The target is a group II intron maturase family protein from Clostridia.

Target sequence: MDFSFYTKENEVRIRIHEKSIKRFKEKVREITNRNKGISMENRIKRLNQITTGWVNYFGLADAKSIMKTLDEWIRRRLRACIWKQWKKIKTKHDNLVKLGVEEQKAWEYANTRKGYWRISNSPILNKTLTNKYFESIGYKSLSQRYLIVHNS

Starting binder sequence: ESPAELKKAMYDLVDEYDNNDDVDLEEMLERAKDLVERAEAVGADFIRAARQAYQDVEEVIEELEIRIAKQ

The complexes described here are computer models, and every binding outcome is predicted from them rather than measured.

## Positions 18 and 62

What do Asp18Glu and Glu62Leu do to the starting binder? The variant ranks far lower, so the starting design remains the baseline.

In the binder's first helix, Asp18 hydrogen-bonds to the backbone of target Tyr116 and Trp117 and forms a salt bridge with target Arg34. Binder Glu62, in the third helix, pairs with target Lys25 and Arg29. Lengthening one acid and removing the other could disturb either patch, but the variant has no reliable placement to inspect.

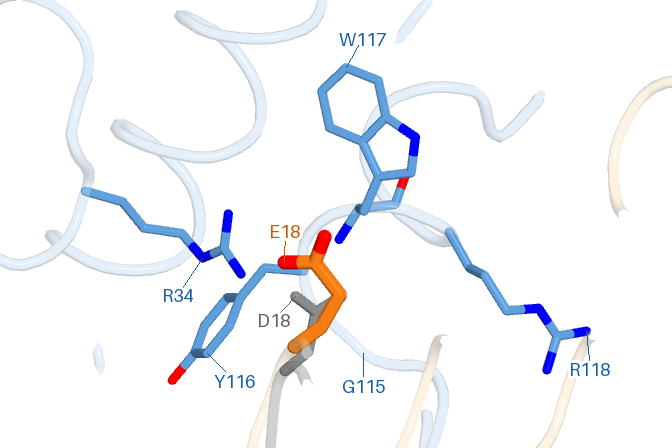
Asp18Glu overlaid on the earlier pose, with the old side chain gray, the new one orange, and target Arg34 and Gly115 through Arg118 blue. Dashes in these pictures mark polar contacts in a single prediction; some don't hold up in repeat predictions, and the text doesn't count them.

## Positions 3 and 67

How does the binder fare with Pro3Asn and Arg67Glu? It ranks higher, and both mutations enter the baseline.

Neither position touches the target steadily, before or after, so contacts do not explain the gain. Reversing the charge at 67 may suit this arginine-rich target surface, though replacing the first helix's proline could also matter.

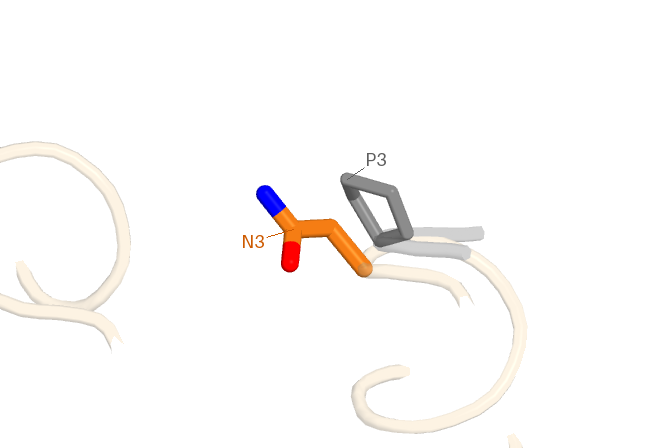
Pro3Asn, with no target residue near enough to draw.

## Positions 11 and 63

What follows from Tyr11Asn and Glu63Asp? Predicted binding tightens, and this variant becomes the baseline.

Binder Asn11 rests against target Arg118 as the tyrosine did, and the shorter Asp63 still pairs with target Arg29 and Arg77. The differences lie elsewhere. Target Arg34 gives up its salt bridge with binder Asp18, pairs with binder Glu67, and gains packing and a backbone hydrogen bond with binder Tyr17. Binder Glu62 loses its bridge to target Arg29. This rearrangement may underlie the gain, but neither mutation can be credited alone.

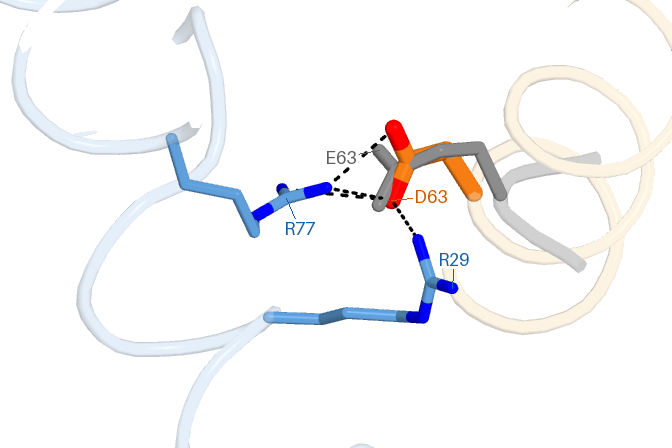
Glu63Asp beside target Arg29 and Arg77.

## Positions 25 and 59

What happens with Leu25Val and Glu59Val? The ranking drops sharply.

Binder Glu59 forms salt bridges with target Arg29 and Arg77, hydrogen-bonds to Trp73, and lies against Trp73 and Trp117. Valine can supply neither the charge nor the hydrogen bond, which may be why no dependable complex emerges. Binder Leu25, in the second helix, only grazes target Arg34, although changing it could affect the fold.

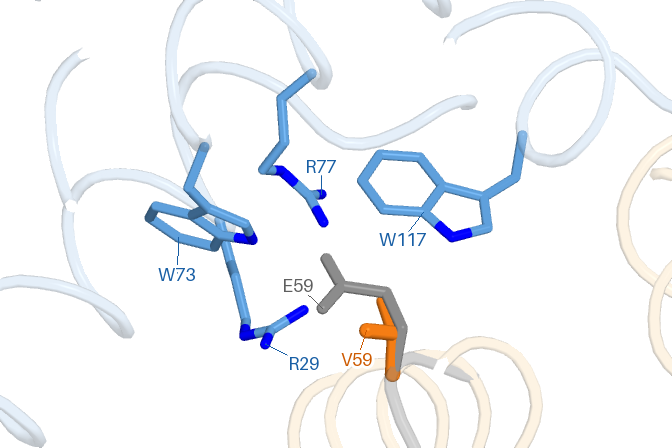
Glu59Val overlaid on the earlier pose, with target Arg29, Trp73, Arg77 and Trp117.

## Positions 18 and 66

How do Asp18Glu and Ile66Val compare with the baseline? The variant is predicted to bind much more weakly.

Binder Glu18 keeps the backbone hydrogen bonds and now presses on target Trp117, while binder Val14 loses touch with that tryptophan. Binder Val66 still meets target Glu26 but no longer Arg29, which regains its bridge to binder Glu62. A longer acid and a smaller hydrophobic residue may together loosen the packing.

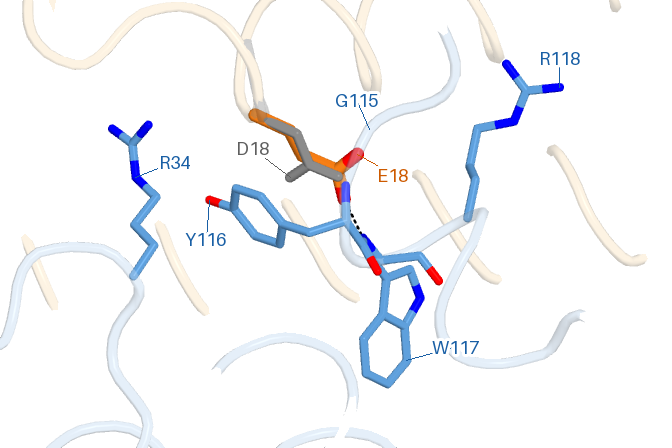
Asp18Glu with target Arg34 and Gly115 through Arg118.

## Positions 21 and 63

Where does a variant with Asp21Glu and Asp63Trp land? It falls far below the baseline.

Asp21, in a binder loop, pairs with target Lys84, and binder Asp63 with target Arg29 and Arg77. Glutamate preserves the loop's charge, whereas tryptophan puts a bulky neutral ring beside the arginines. That seems the likelier problem, but the modeled complex is too uncertain to tell.

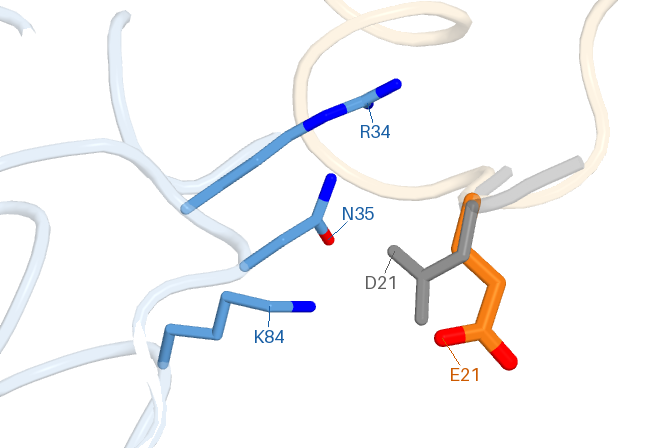
Asp21Glu overlaid on the earlier pose, with target Arg34, Asn35 and Lys84.

## Positions 15 and 67

What is the effect of Asp15Glu with Glu67Arg? Predicted binding is far weaker.

Binder Glu15 keeps the hydrogen bond to target Gly115's backbone and the salt bridge to Arg118, but no longer leans on Lys114. Binder Arg67 cannot pair with target Arg34, which returns to binder Asp18 and leaves binder Tyr17. Undoing that arrangement plausibly contributes to the loss.

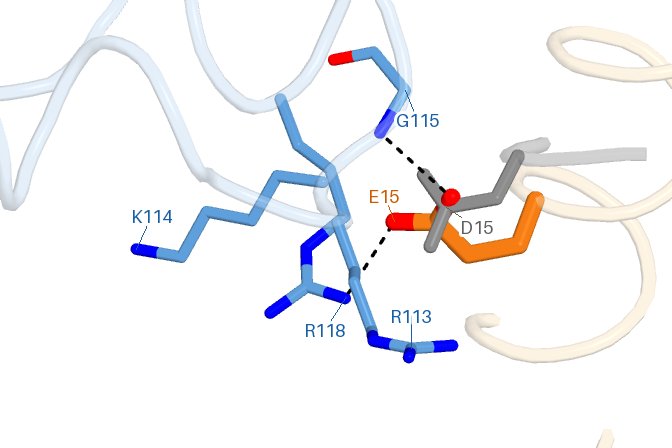
Asp15Glu with target Arg113, Lys114, Gly115 and Arg118.

## Positions 17 and 59

What comes of Tyr17Phe and Glu59Arg? This variant ranks far lower.

Phenylalanine removes only a hydroxyl from binder Tyr17, which lies against target Arg34. Arginine at binder position 59 brings positive charge to where an acid joined target Arg29 and Arg77. Repulsion is a reasonable guess, though no trustworthy bound structure shows it.

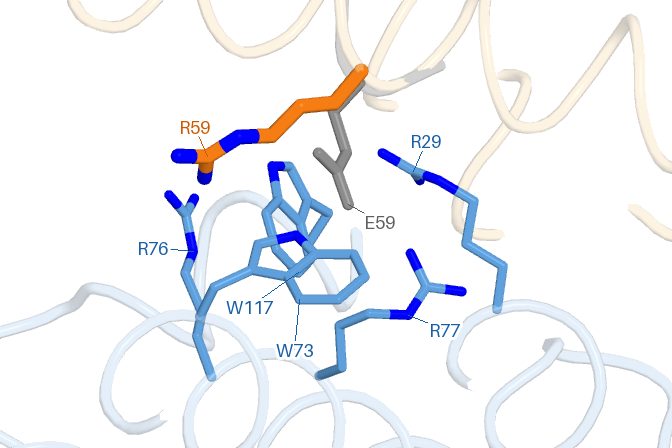
Glu59Arg overlaid on the earlier pose, with target Arg29, Trp73, Arg76, Arg77 and Trp117.

## Positions 63 and 67

What if Asp63Glu and Glu67Arg restore the starting residues at these sites? Binding is expected to weaken greatly.

The variant finds no convincing position on the target. Glutamate at binder position 63 reaches target Arg29 and Arg77 in earlier designs, so suspicion falls more on binder Arg67, which replaces the acidic partner of target Arg34 with a like charge.

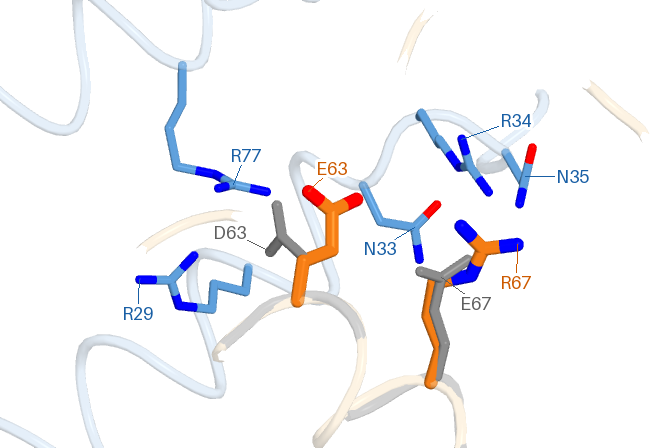
Asp63Glu and Glu67Arg overlaid on the earlier pose, with target Arg29, Asn33, Arg34, Asn35 and Arg77.

## Positions 59 and 63

How does the design respond to Glu59Lys and Asp63Asn? Its rank falls steeply.

In the baseline, both binder acids pair with target Arg29 and Arg77. Lysine reverses one charge and asparagine erases the other, probably leaving those arginines poorly compensated. The variant's own contacts cannot be assigned reliably.

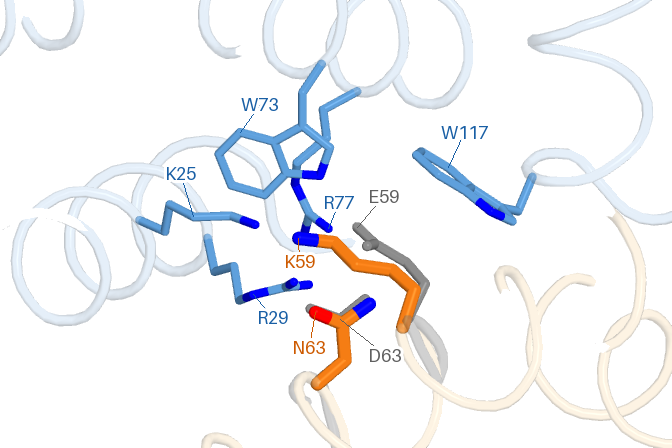
Glu59Lys and Asp63Asn overlaid on the earlier pose, with target Lys25, Arg29, Trp73, Arg77 and Trp117.

## Positions 19 and 62

What do Asn19Ala and Glu62Ala bring? The variant ranks about level with the baseline, and neither mutation is carried forward.

Binder Asn19 only brushes target Arg113 and Gly115, and alanine there makes no lasting contact. Binder Ala62 sits against target Arg29 as the glutamate did. Both original side chains therefore appear to contribute little here.

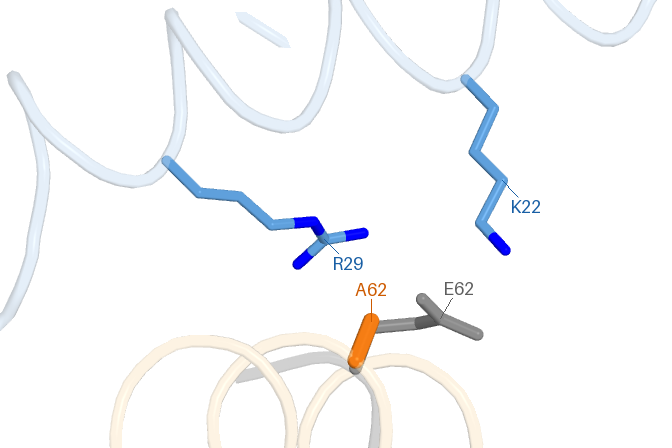
Glu62Ala with target Lys22 and Arg29.

## Positions 8 and 63

Which way do Lys8Ser and Asp63Glu move the prediction? It moves toward weaker binding.

Binder position 8 has no steady target contact with either residue. Binder Glu63 retains the bridges to target Arg29 and Arg77, but target Arg34 switches from binder Tyr17 and Glu67 back to Asp18. This reverses the shift seen when Asp63 arrived, suggesting that the shorter acid helps indirectly, although an effect of Lys8Ser is not excluded.

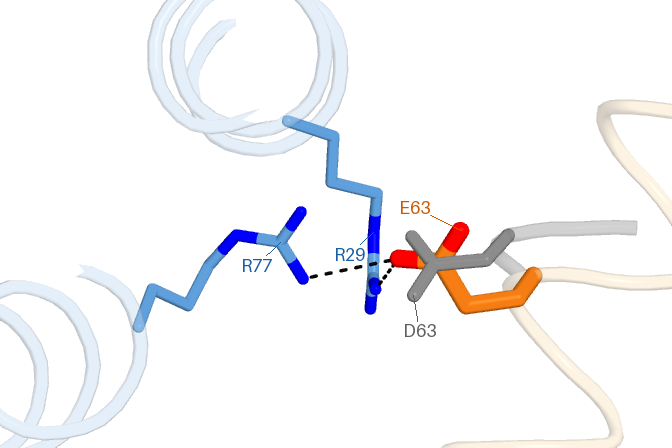
Asp63Glu with target Arg29 and Arg77.

## Positions 17 and 56

How do the glutamines of Tyr17Gln and Asp56Gln fare? They rank far beneath the baseline.

Binder Asp56 pairs with target Arg76 and both hydrogen-bonds to and nestles against target Trp117. Glutamine is longer and uncharged, and at binder position 17 it removes the aromatic ring near target Arg34. Either change could explain why the model settles on no clear binding mode.

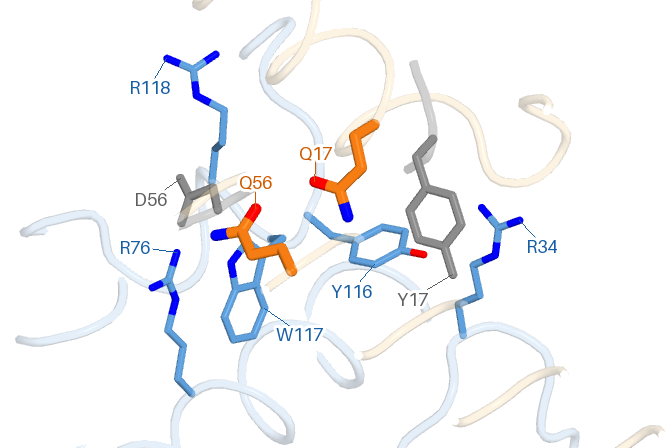
Asp56Gln and Tyr17Gln overlaid on the earlier pose, with target Arg34, Arg76 and Tyr116 through Arg118.

## Positions 18 and 67

What results from Asp18Glu with Glu67Gln? Modeled binding is much weaker.

Glutamine cannot preserve the salt bridge from binder Glu67 to target Arg34, and the extra methylene at binder position 18 may strain the fit against target Tyr116 and Trp117. Both ideas remain inferences, since the variant's placement is uncertain.

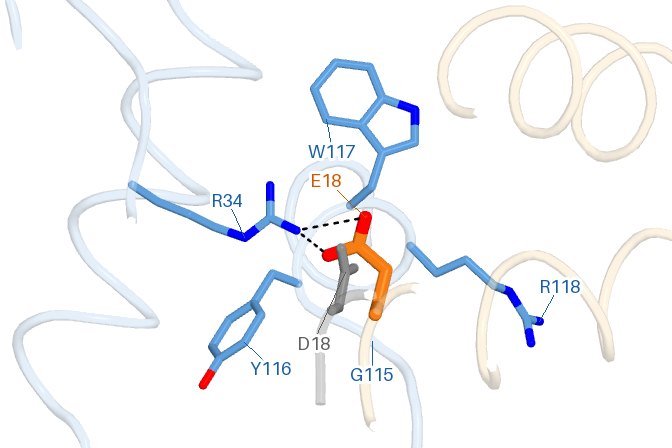
Asp18Glu near target Arg34 and Gly115 through Arg118.

## Positions 18 and 52

Where do Asp18Glu and Gln52Met leave the binder? It ranks much lower.

Binder Glu18 pairs with target Arg34 but loses the hydrogen bonds to the backbone of Tyr116 and Trp117. Binder Val14 and Tyr17 lose contact with target Trp117 and Arg34, respectively. Nonpolar binder Met52 only skims target Asn121, where glutamine made a hydrogen bond. The new salt bridge apparently cannot offset these losses.

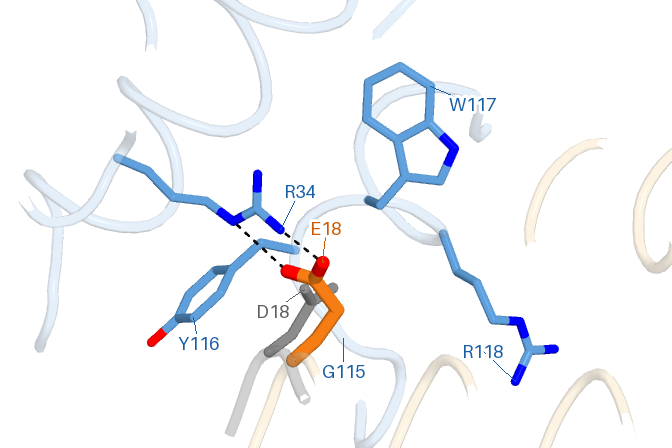
Asp18Glu alongside target Arg34 and Gly115 through Arg118.

## Positions 15 and 67 revisited

What about Asp15His and Glu67Asp? The variant is predicted to bind far more weakly.

Histidine is bulkier and mostly neutral, so it is unlikely to reproduce binder Asp15's bridge to target Arg118. Aspartate at binder position 67 keeps the charge but may fall short of target Arg34. No well-defined complex is available to separate these possibilities.

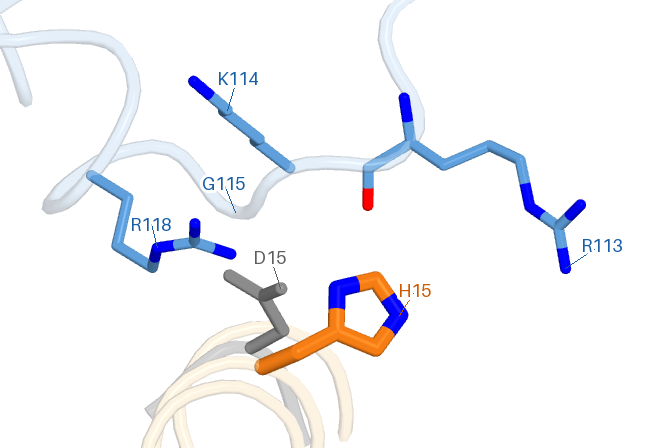
Asp15His overlaid on the earlier pose, with target Arg113, Lys114, Gly115 and Arg118.

## What the predictions favor

The best design carries Pro3Asn, Tyr11Asn, Glu63Asp and Arg67Glu, and ranks far higher than the start.

Final binder sequence: ESNAELKKAMNDLVDEYDNNDDVDLEEMLERAKDLVERAEAVGADFIRAARQAYQDVEEVIEDLEIEIAKQ

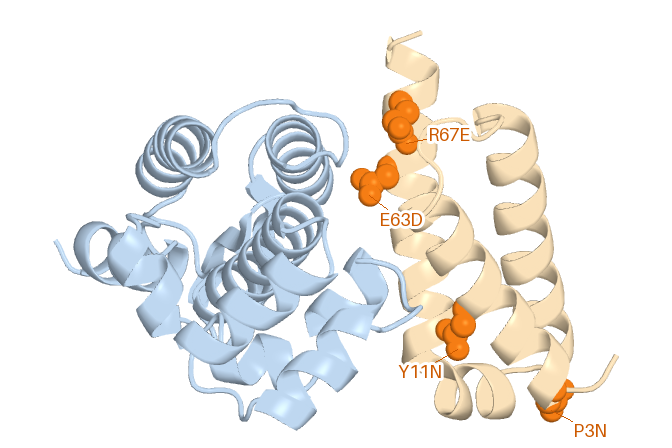
The final complex, with the target pale blue, the binder pale orange, and side chains that differ from the start as orange spheres.

The predictions favor an acidic binder face matched to the target's arginines. On the third helix, that means Asp56 for target Arg76 and Trp117, Glu59 and Asp63 for target Arg29 and Arg77, and Glu67 for target Arg34. Binder Glu59 also engages target Trp73, and the amide of binder Gln52 meets target Asn121.

On the first helix, they favor short acids, Asp15 and Asp18, against the target backbone from Gly115 to Trp117. Binder Val14 adds nonpolar packing against target Trp117 and Arg118, and binder Tyr17 lies against target Arg34. Binder positions 19 and 62 appear to tolerate alanine.

The predictions disfavor neutral or positive replacements for the main acids, and also extra length: every variant that turns an interface aspartate into glutamate ranks lower. Because mutations come in pairs, the firmest lessons are the recurring ones, which favor keeping binder Asp18, Glu59, Asp63 and Glu67.